Reading the interface between a nanobody and a sigma-70 domain

The binder covers a surface formed by two helical stretches and the loop between them, where aromatic side chains lie among charged ones. The target is an RNA polymerase sigma-70 region 2 domain-containing protein from the Parcubacteria group. All structures and outcomes here come from comparing computed models, and none is measured.

Target: MLGKRFEKELEMIENALQDEQSKDEFKEYLKPLVEAIAEAYYKNKKARRVSKKKLIEAGWAHFDFALKKYKERAELMMERKNELFYFSTYFTWFIRQGIVEYLKSLDKK

Starting nanobody: DVQLVESGGGSVQAGGSLRLSCAASGKTSSLKAMGWFRQAPGKEREGVAAGASSDGPTYYADSVKGRFTVSLDNAENTVYLQMNSLKPEDTALYYCAASSEFPLNPLSPSEYDYWGQGTQVTVSS

Computed backbone of the complex, before any changes:
Amino acid sequence: MLGKRFEKELEMIENALQDEQSKDEFKEYLKPLVEAIAEAYYKNKKARRVSKKKLIEAGWAHFDFALKKYKERAELMMERKNELFYFSTYFTWFIRQGIVEYLKSLDKK
Amino acid sequence: DVQLVESGGGSVQAGGSLRLSCAASGKTSSLKAMGWFRQAPGKEREGVAAGASSDGPTYYADSVKGRFTVSLDNAENTVYLQMNSLKPEDTALYYCAASSEFPLNPLSPSEYDYWGQGTQVTVSS
């Protein structure tokens, strides 16, 4: 049985796909996750002096793609009775991707 | 396209350790995730451990948390599985797998595009 948190996230995803206000609300729900991952990168500052604000911004770069991809994949996995992970877990891949891409762009200067 | 070759399997007594390696070759720059799966006789293939092909999160099946560690070496396109405190229940054919997309469920075999031929791990009591 899927948990109450999982059902809440699915509803928020459906709403976020339909209008910008709902999307902004879902982003606020996810904000602590993005901030936590950005903070981890900030503490390790590979070879660059970068602001935490810029890392957070980079963490959002692939949000729209992740949202649409999750919906497509979640429907297929439910049909196959596969175990679903939370969107917040899936989004973690994309947060890190955005941050790494940003850090790489600084190296090209 | 992408070829995966596992190594490091073998036989060990319960409580022992093994380290599996999986070397990826071919168009490896497109890979987003790699992982380890296993299949015991008469059972379905199940996810063991997985992670990003670059800096990223790692995921473990509950049955192996604290005992197994996955690590990836991007420079060598190699994923490792360090298996400690092995139990007879860990006996299985272990497969390396890779995906060109981030998996929605990192431990689901259906999420992975490329597979190795497997390496046998046998744990005797």

Numbering is sequential along each chain, without an antibody scheme. Replacements are always in the binder, and each mutant is compared with the parent, the best design so far.

Is the mutant with Lys32 to Leu and Glu101 to Lys a stronger binder? Result: No, it is predicted to be weaker, and the parent stays. Lys32 in CDR1 only grazes target Gln97, while Glu101 in CDR3 forms a salt bridge with target Lys69. The mutant has no reliable pose. Facing one lysine with another is a plausible cause, though the replacements are not separated.

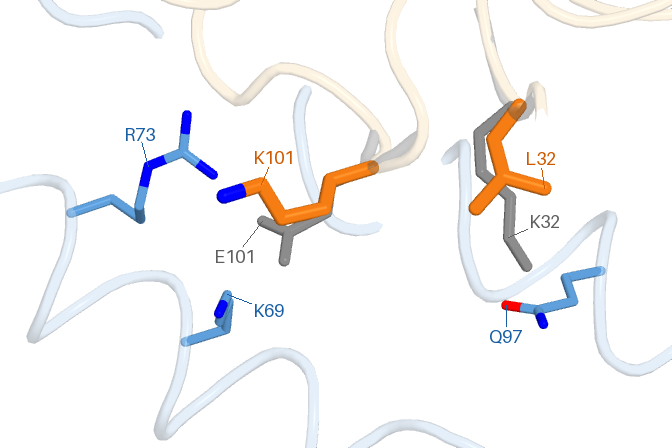
Lys32 to Leu and Glu101 to Lys, laid onto the parent's pose near target Lys69, Arg73 and Gln97, with old side chains gray, new ones orange and target residues blue. Only one of the repeated predictions is pictured each time, with dashes for its possible hydrogen bonds; the text counts only contacts that most of the models share.

What does Ala33 to Val do to the interaction? Result: It is predicted to tighten it, and Val33 is carried forward. This CDR1 alanine hardly reaches target Trp93, whereas valine packs against it. The extra methyl groups probably fill a gap beside the ring.

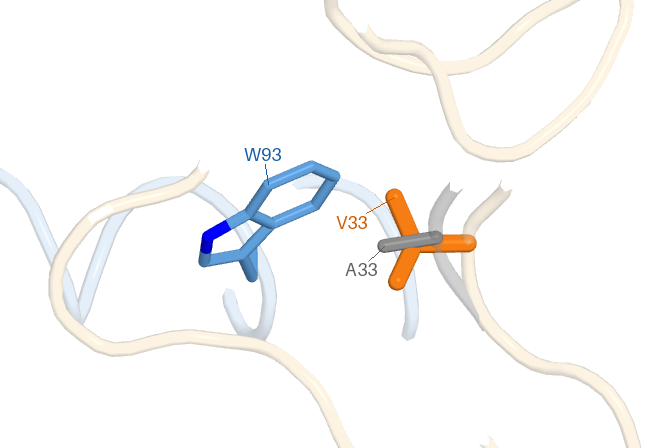
Ala33 to Val beside target Trp93.

Will Asn105 to Tyr let the binder engage the target more strongly? Result: No, about as strongly in the prediction, so Asn105 stays. In CDR3, asparagine rests on target Phe85. Tyrosine keeps that contact, adds target Met77 and Glu83, and hydrogen-bonds to the Glu83 backbone. These added contacts bring no evident benefit.

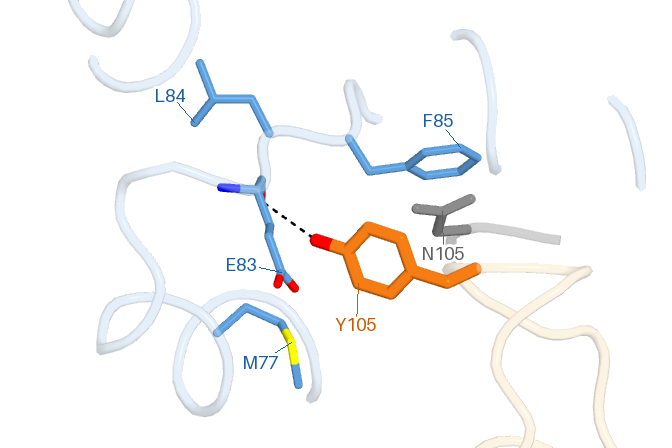
Asn105 to Tyr with target Met77, Glu83, Leu84 and Phe85.

Is Phe102 to Leu expected to increase affinity? Result: No, a decrease is expected, and Phe102 stays. This CDR3 ring lies against target Trp93, Phe94 and Gln97, and with leucine the binder cannot be placed with confidence. Greasiness alone seems insufficient where a flat ring can meet other aromatics.

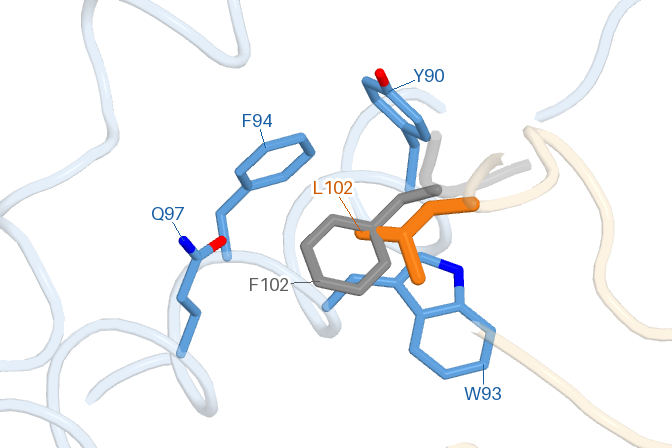
Phe102 to Leu with target Tyr90, Trp93, Phe94 and Gln97.

Is Pro57 to Leu harmful or helpful to the complex? Result: Neither, it is modelled as roughly neutral, and Pro57 stays. Both side chains touch target Trp93 and Arg96 from CDR2. Elsewhere, binder Asp55 gains a salt bridge to Arg96, and binder Leu104 takes over from Pro106 against target Phe85, with no net gain.

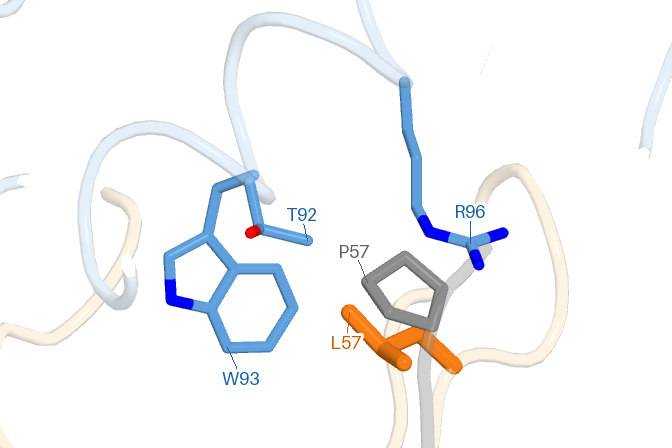
Pro57 to Leu with target Thr92, Trp93 and Arg96.

What is the expected effect of Asp55 to Glu together with Glu101 to Tyr? Result: Binding is expected to diminish greatly, and neither is kept. In the parent, Asp55 in CDR2 pairs with target Lys46, and Glu101 with target Lys69 and Arg73. No dependable pose remains. Losing the charge at 101 may matter, but the longer side chain at 55 could also contribute.

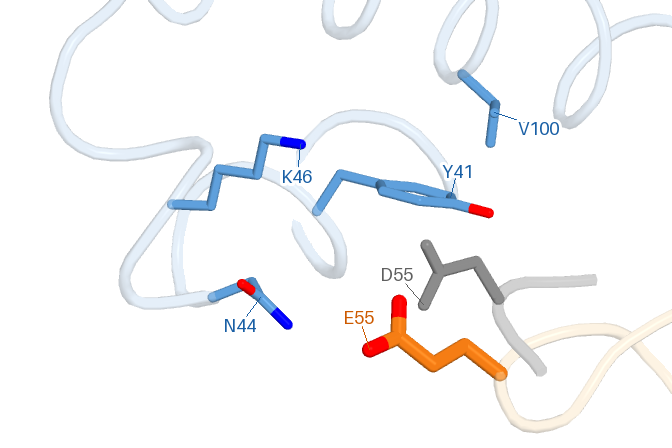
Asp55 to Glu with target Tyr41, Asn44, Lys46 and Val100.

Is the Leu104 to Ala mutant a stronger binder? Result: No, it is predicted to be far weaker and is dropped. Leu104 in CDR3 nestles among target Tyr70, Arg73, Met77 and Tyr90. Alanine gives no settled pose, presumably because a methyl group leaves this pocket largely empty.

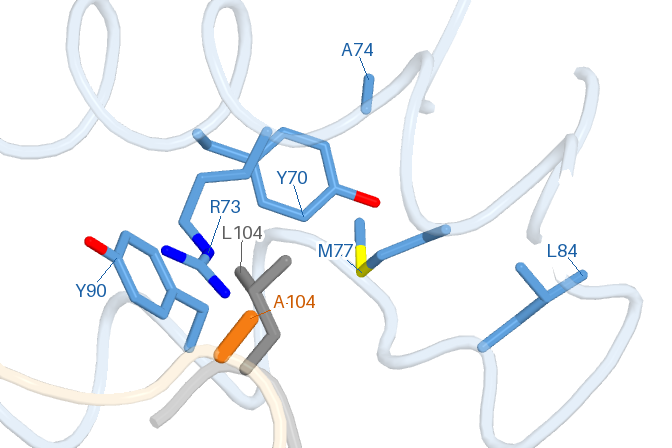
Leu104 to Ala with target Tyr70, Arg73, Ala74, Met77, Leu84 and Tyr90.

What does Leu104 to Val do to the interaction? Result: Nothing notable, as the modelled interaction holds, and Leu104 stays. Valine touches the same target residues, and binder Asp55 gains a hydrogen bond, involving backbone, with target Arg96. In this parent, a smaller branched side chain seems sufficient.

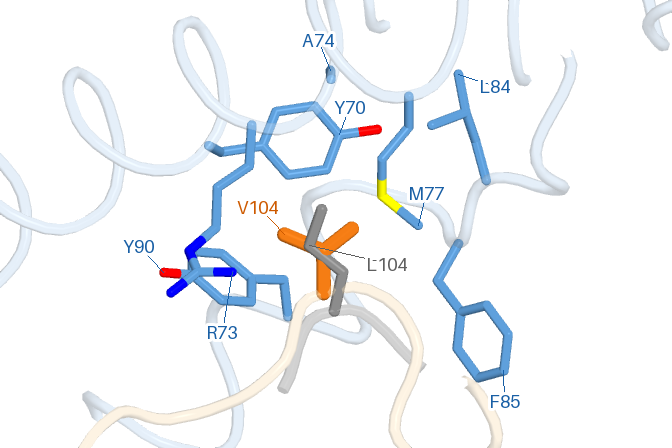
Leu104 to Val with target Tyr70, Arg73, Met77 and Tyr90.

Will Pro103 to His let the binder engage the target more strongly? Result: No, far less strongly by prediction, so Pro103 stays. This CDR3 proline sits against target Trp93 and hydrogen-bonds to it through its backbone. Histidine leaves the pose uncertain. Proline's compact, rigid ring probably holds the loop in shape for both contacts.

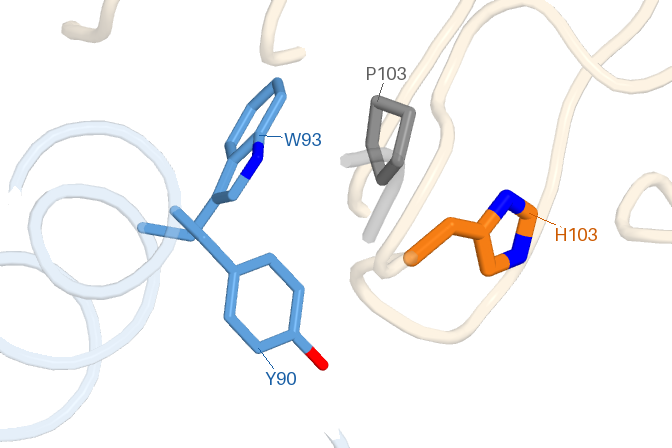
Pro103 to His with target Tyr90 and Trp93.

Is Ser108 to Leu expected to increase affinity? Result: Yes, an increase is expected, and Leu108 joins the parent. Serine in CDR3 only brushes target Glu83, while leucine packs against target Asn82. Binder Asn105 leaves target Phe85, but Leu104 gains a backbone-to-backbone hydrogen bond with it and reaches target Ala74. The replacement may seat the whole loop better.

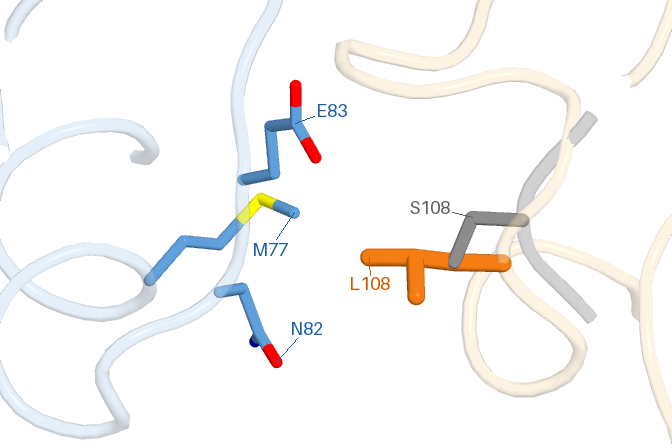
Ser108 to Leu with target Met77, Asn82 and Glu83.

Is Leu104 to Val harmful or helpful in this new parent? Result: Harmful, according to the prediction, and Leu104 stays. Leucine now also reaches target Ala74 and Leu84 and bonds to the Phe85 backbone. Valine loses these contacts, and binder Leu108 shifts from target Asn82 to Glu83. A once neutral replacement seems to cost something when leucine has more to do.

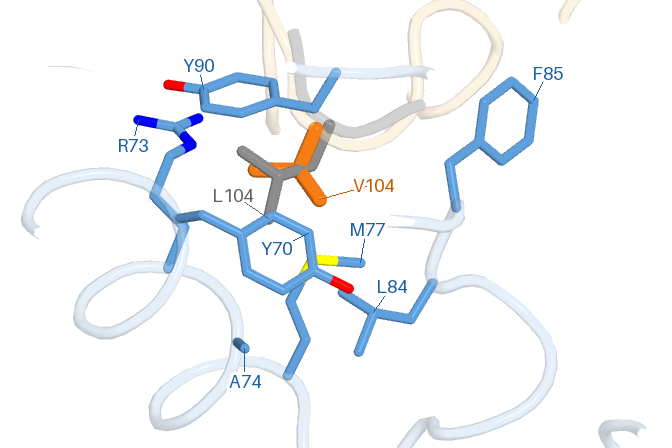
Leu104 to Val with target Tyr70, Arg73, Ala74, Met77, Leu84, Phe85 and Tyr90.

What is the expected effect of Phe102 to Ile with Pro106 to Met? Result: Binding is expected to fall sharply, and both are discarded. Phe102 has its aromatic contacts and a backbone hydrogen bond with target Arg73, while Pro106 in CDR3 leans on target Phe85. The mutant finds no convincing pose. This agrees with a need for a ring at 102, though Met106 may share the blame.

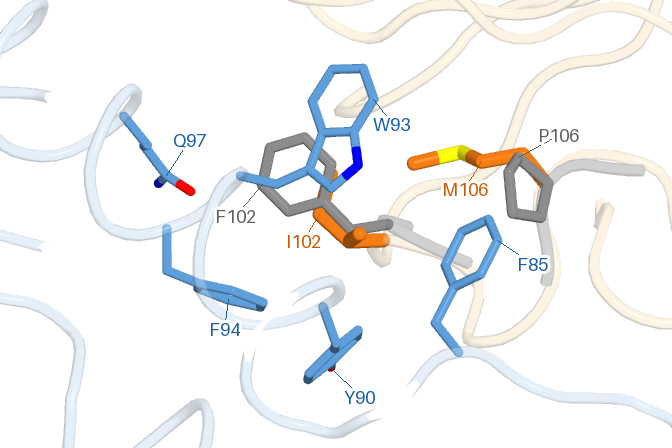
Phe102 to Ile and Pro106 to Met with target Phe85, Tyr90, Trp93, Phe94 and Gln97.

Is the Pro103 to Tyr mutant a stronger binder? Result: No, it is computed to be much weaker, and Pro103 stays. Proline's packing and hydrogen bond with target Trp93 give way to an unreliable pose. Like histidine, tyrosine is bulkier and frees the backbone, so an aromatic ring appears to be no substitute.

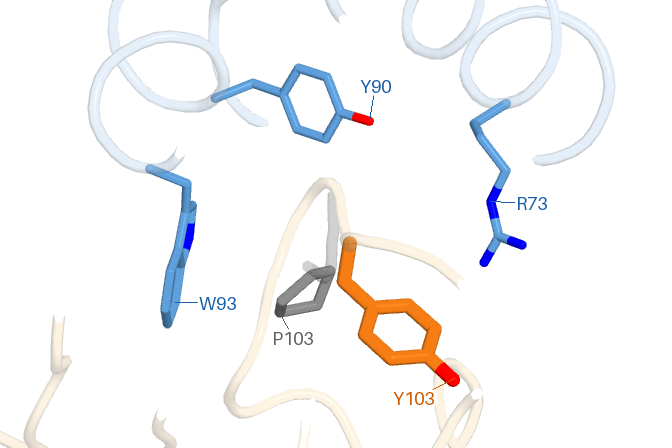
Pro103 to Tyr with target Arg73, Tyr90 and Trp93.

What does Leu108 to Gly do to the interaction? Result: It is predicted to loosen it greatly, so Leu108 stays. The contact with target Asn82 disappears, and glycine makes no lasting one. Binder Leu104 and Asn105 also lose their hydrogen bonds to the backbone of target Phe85 and Glu83, suggesting that leucine steadies its neighbours.

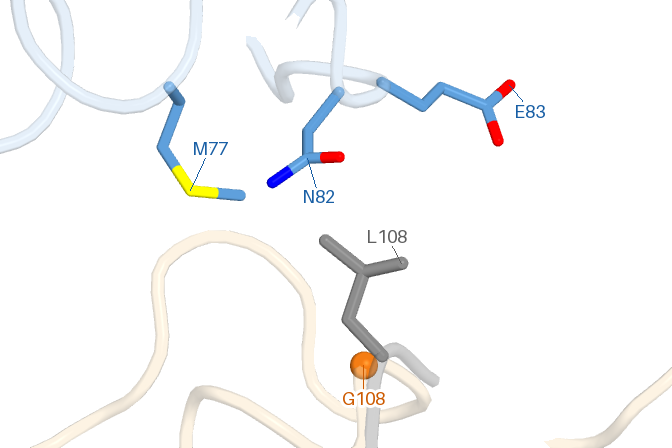
Leu108 to Gly with target Met77, Asn82 and Glu83.

Will Asp55 to Gly let the binder engage the target more strongly? Result: Yes, more strongly in the model, and Gly55 is adopted. By now aspartate only skims target Arg96, and glycine has no persistent contact. The contacts do not explain the gain, though glycine might ease the CDR2 turn.

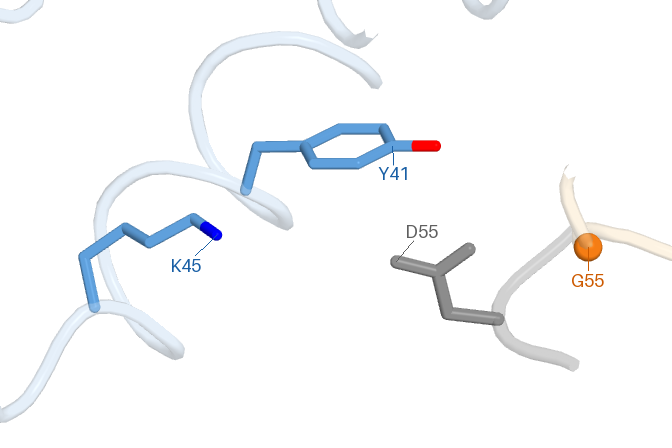
Asp55 to Gly with target Tyr41 and Lys45.

Is Leu104 to Phe expected to increase affinity? Result: No, a large decrease is expected, and Leu104 stays. Phenylalanine occupies much the same pocket but loses target Leu84 and the backbone bond to Phe85. Binder Tyr59 also leaves Phe85, and Asn105 leaves target Glu83. The ring is probably too bulky to let the loop sit properly.

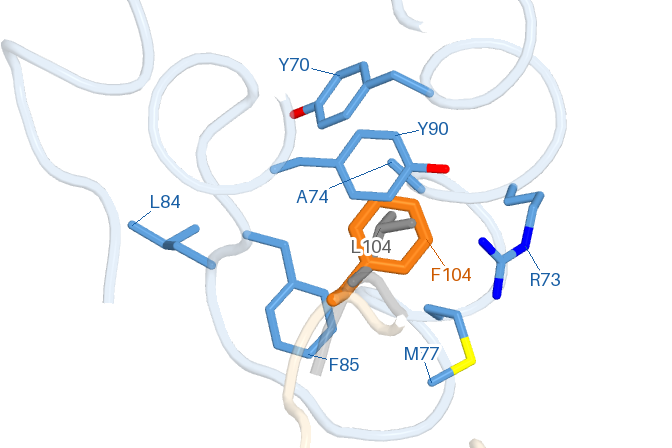
Leu104 to Phe with target Tyr70, Arg73, Ala74, Met77, Leu84, Phe85 and Tyr90.

Is Ser53 to Thr with Ser110 to Glu harmful or helpful? Result: Helpful, by prediction, and both are kept. Neither serine holds a contact, nor does Thr53 in CDR2, but Glu110 in CDR3 forms a salt bridge with target Arg80. Binder Leu108 moves from target Asn82 to Arg80, Pro106 gains target Trp93, and Leu104 loses target Met77. The charge pair is a plausible explanation, but neither replacement is tested alone.

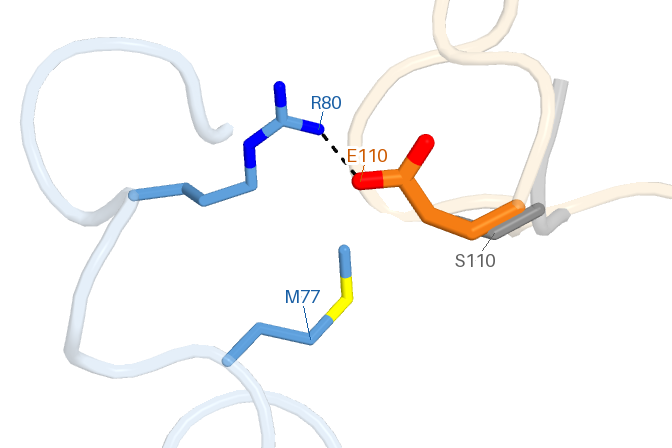
Ser110 to Glu with target Met77 and Arg80.

The best design carries Val33, Thr53, Gly55, Leu108 and Glu110. It is predicted to bind far better than the starting nanobody, with a confidently modelled interface.

Final nanobody: DVQLVESGGGSVQAGGSLRLSCAASGKTSSLKVMGWFRQAPGKEREGVAAGATSGGPTYYADSVKGRFTVSLDNAENTVYLQMNSLKPEDTALYYCAASSEFPLNPLLPEEYDYWGQGTQVTVSS

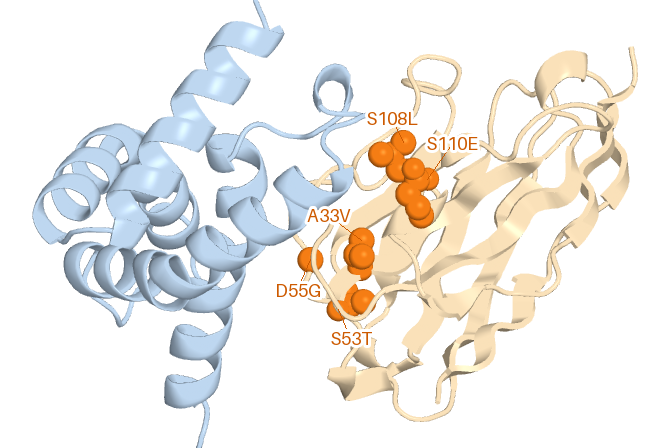
The whole final complex, with the target pale blue, the binder pale orange and side chains that differ from the start as orange spheres.

The predictions favor a binder that surrounds target Trp93, here with Ala52, Tyr59, Phe102, Pro103 and Pro106. They prefer an aromatic ring at 102, proline at 103, and leucine at 104 in the pocket by target Tyr70 and Tyr90. Leucine at 108 appears to support backbone bonding to the target's loop. Valine is favored over alanine at 33, although its Trp93 contact is not evident in the final model.

Around this core, the models pair binder acids with the target's basic residues: Glu101 with Lys69 and Arg73, Glu111 with Arg73, and Glu110 with Arg80. Position 55 does well without a charge, and larger side chains at 57 and 105 bring no predicted gain. The predictions argue against shrinking or enlarging Leu104, aromatics at 103, aliphatic side chains at 102, glycine at 108 and, less certainly, removing the negative charge at 101.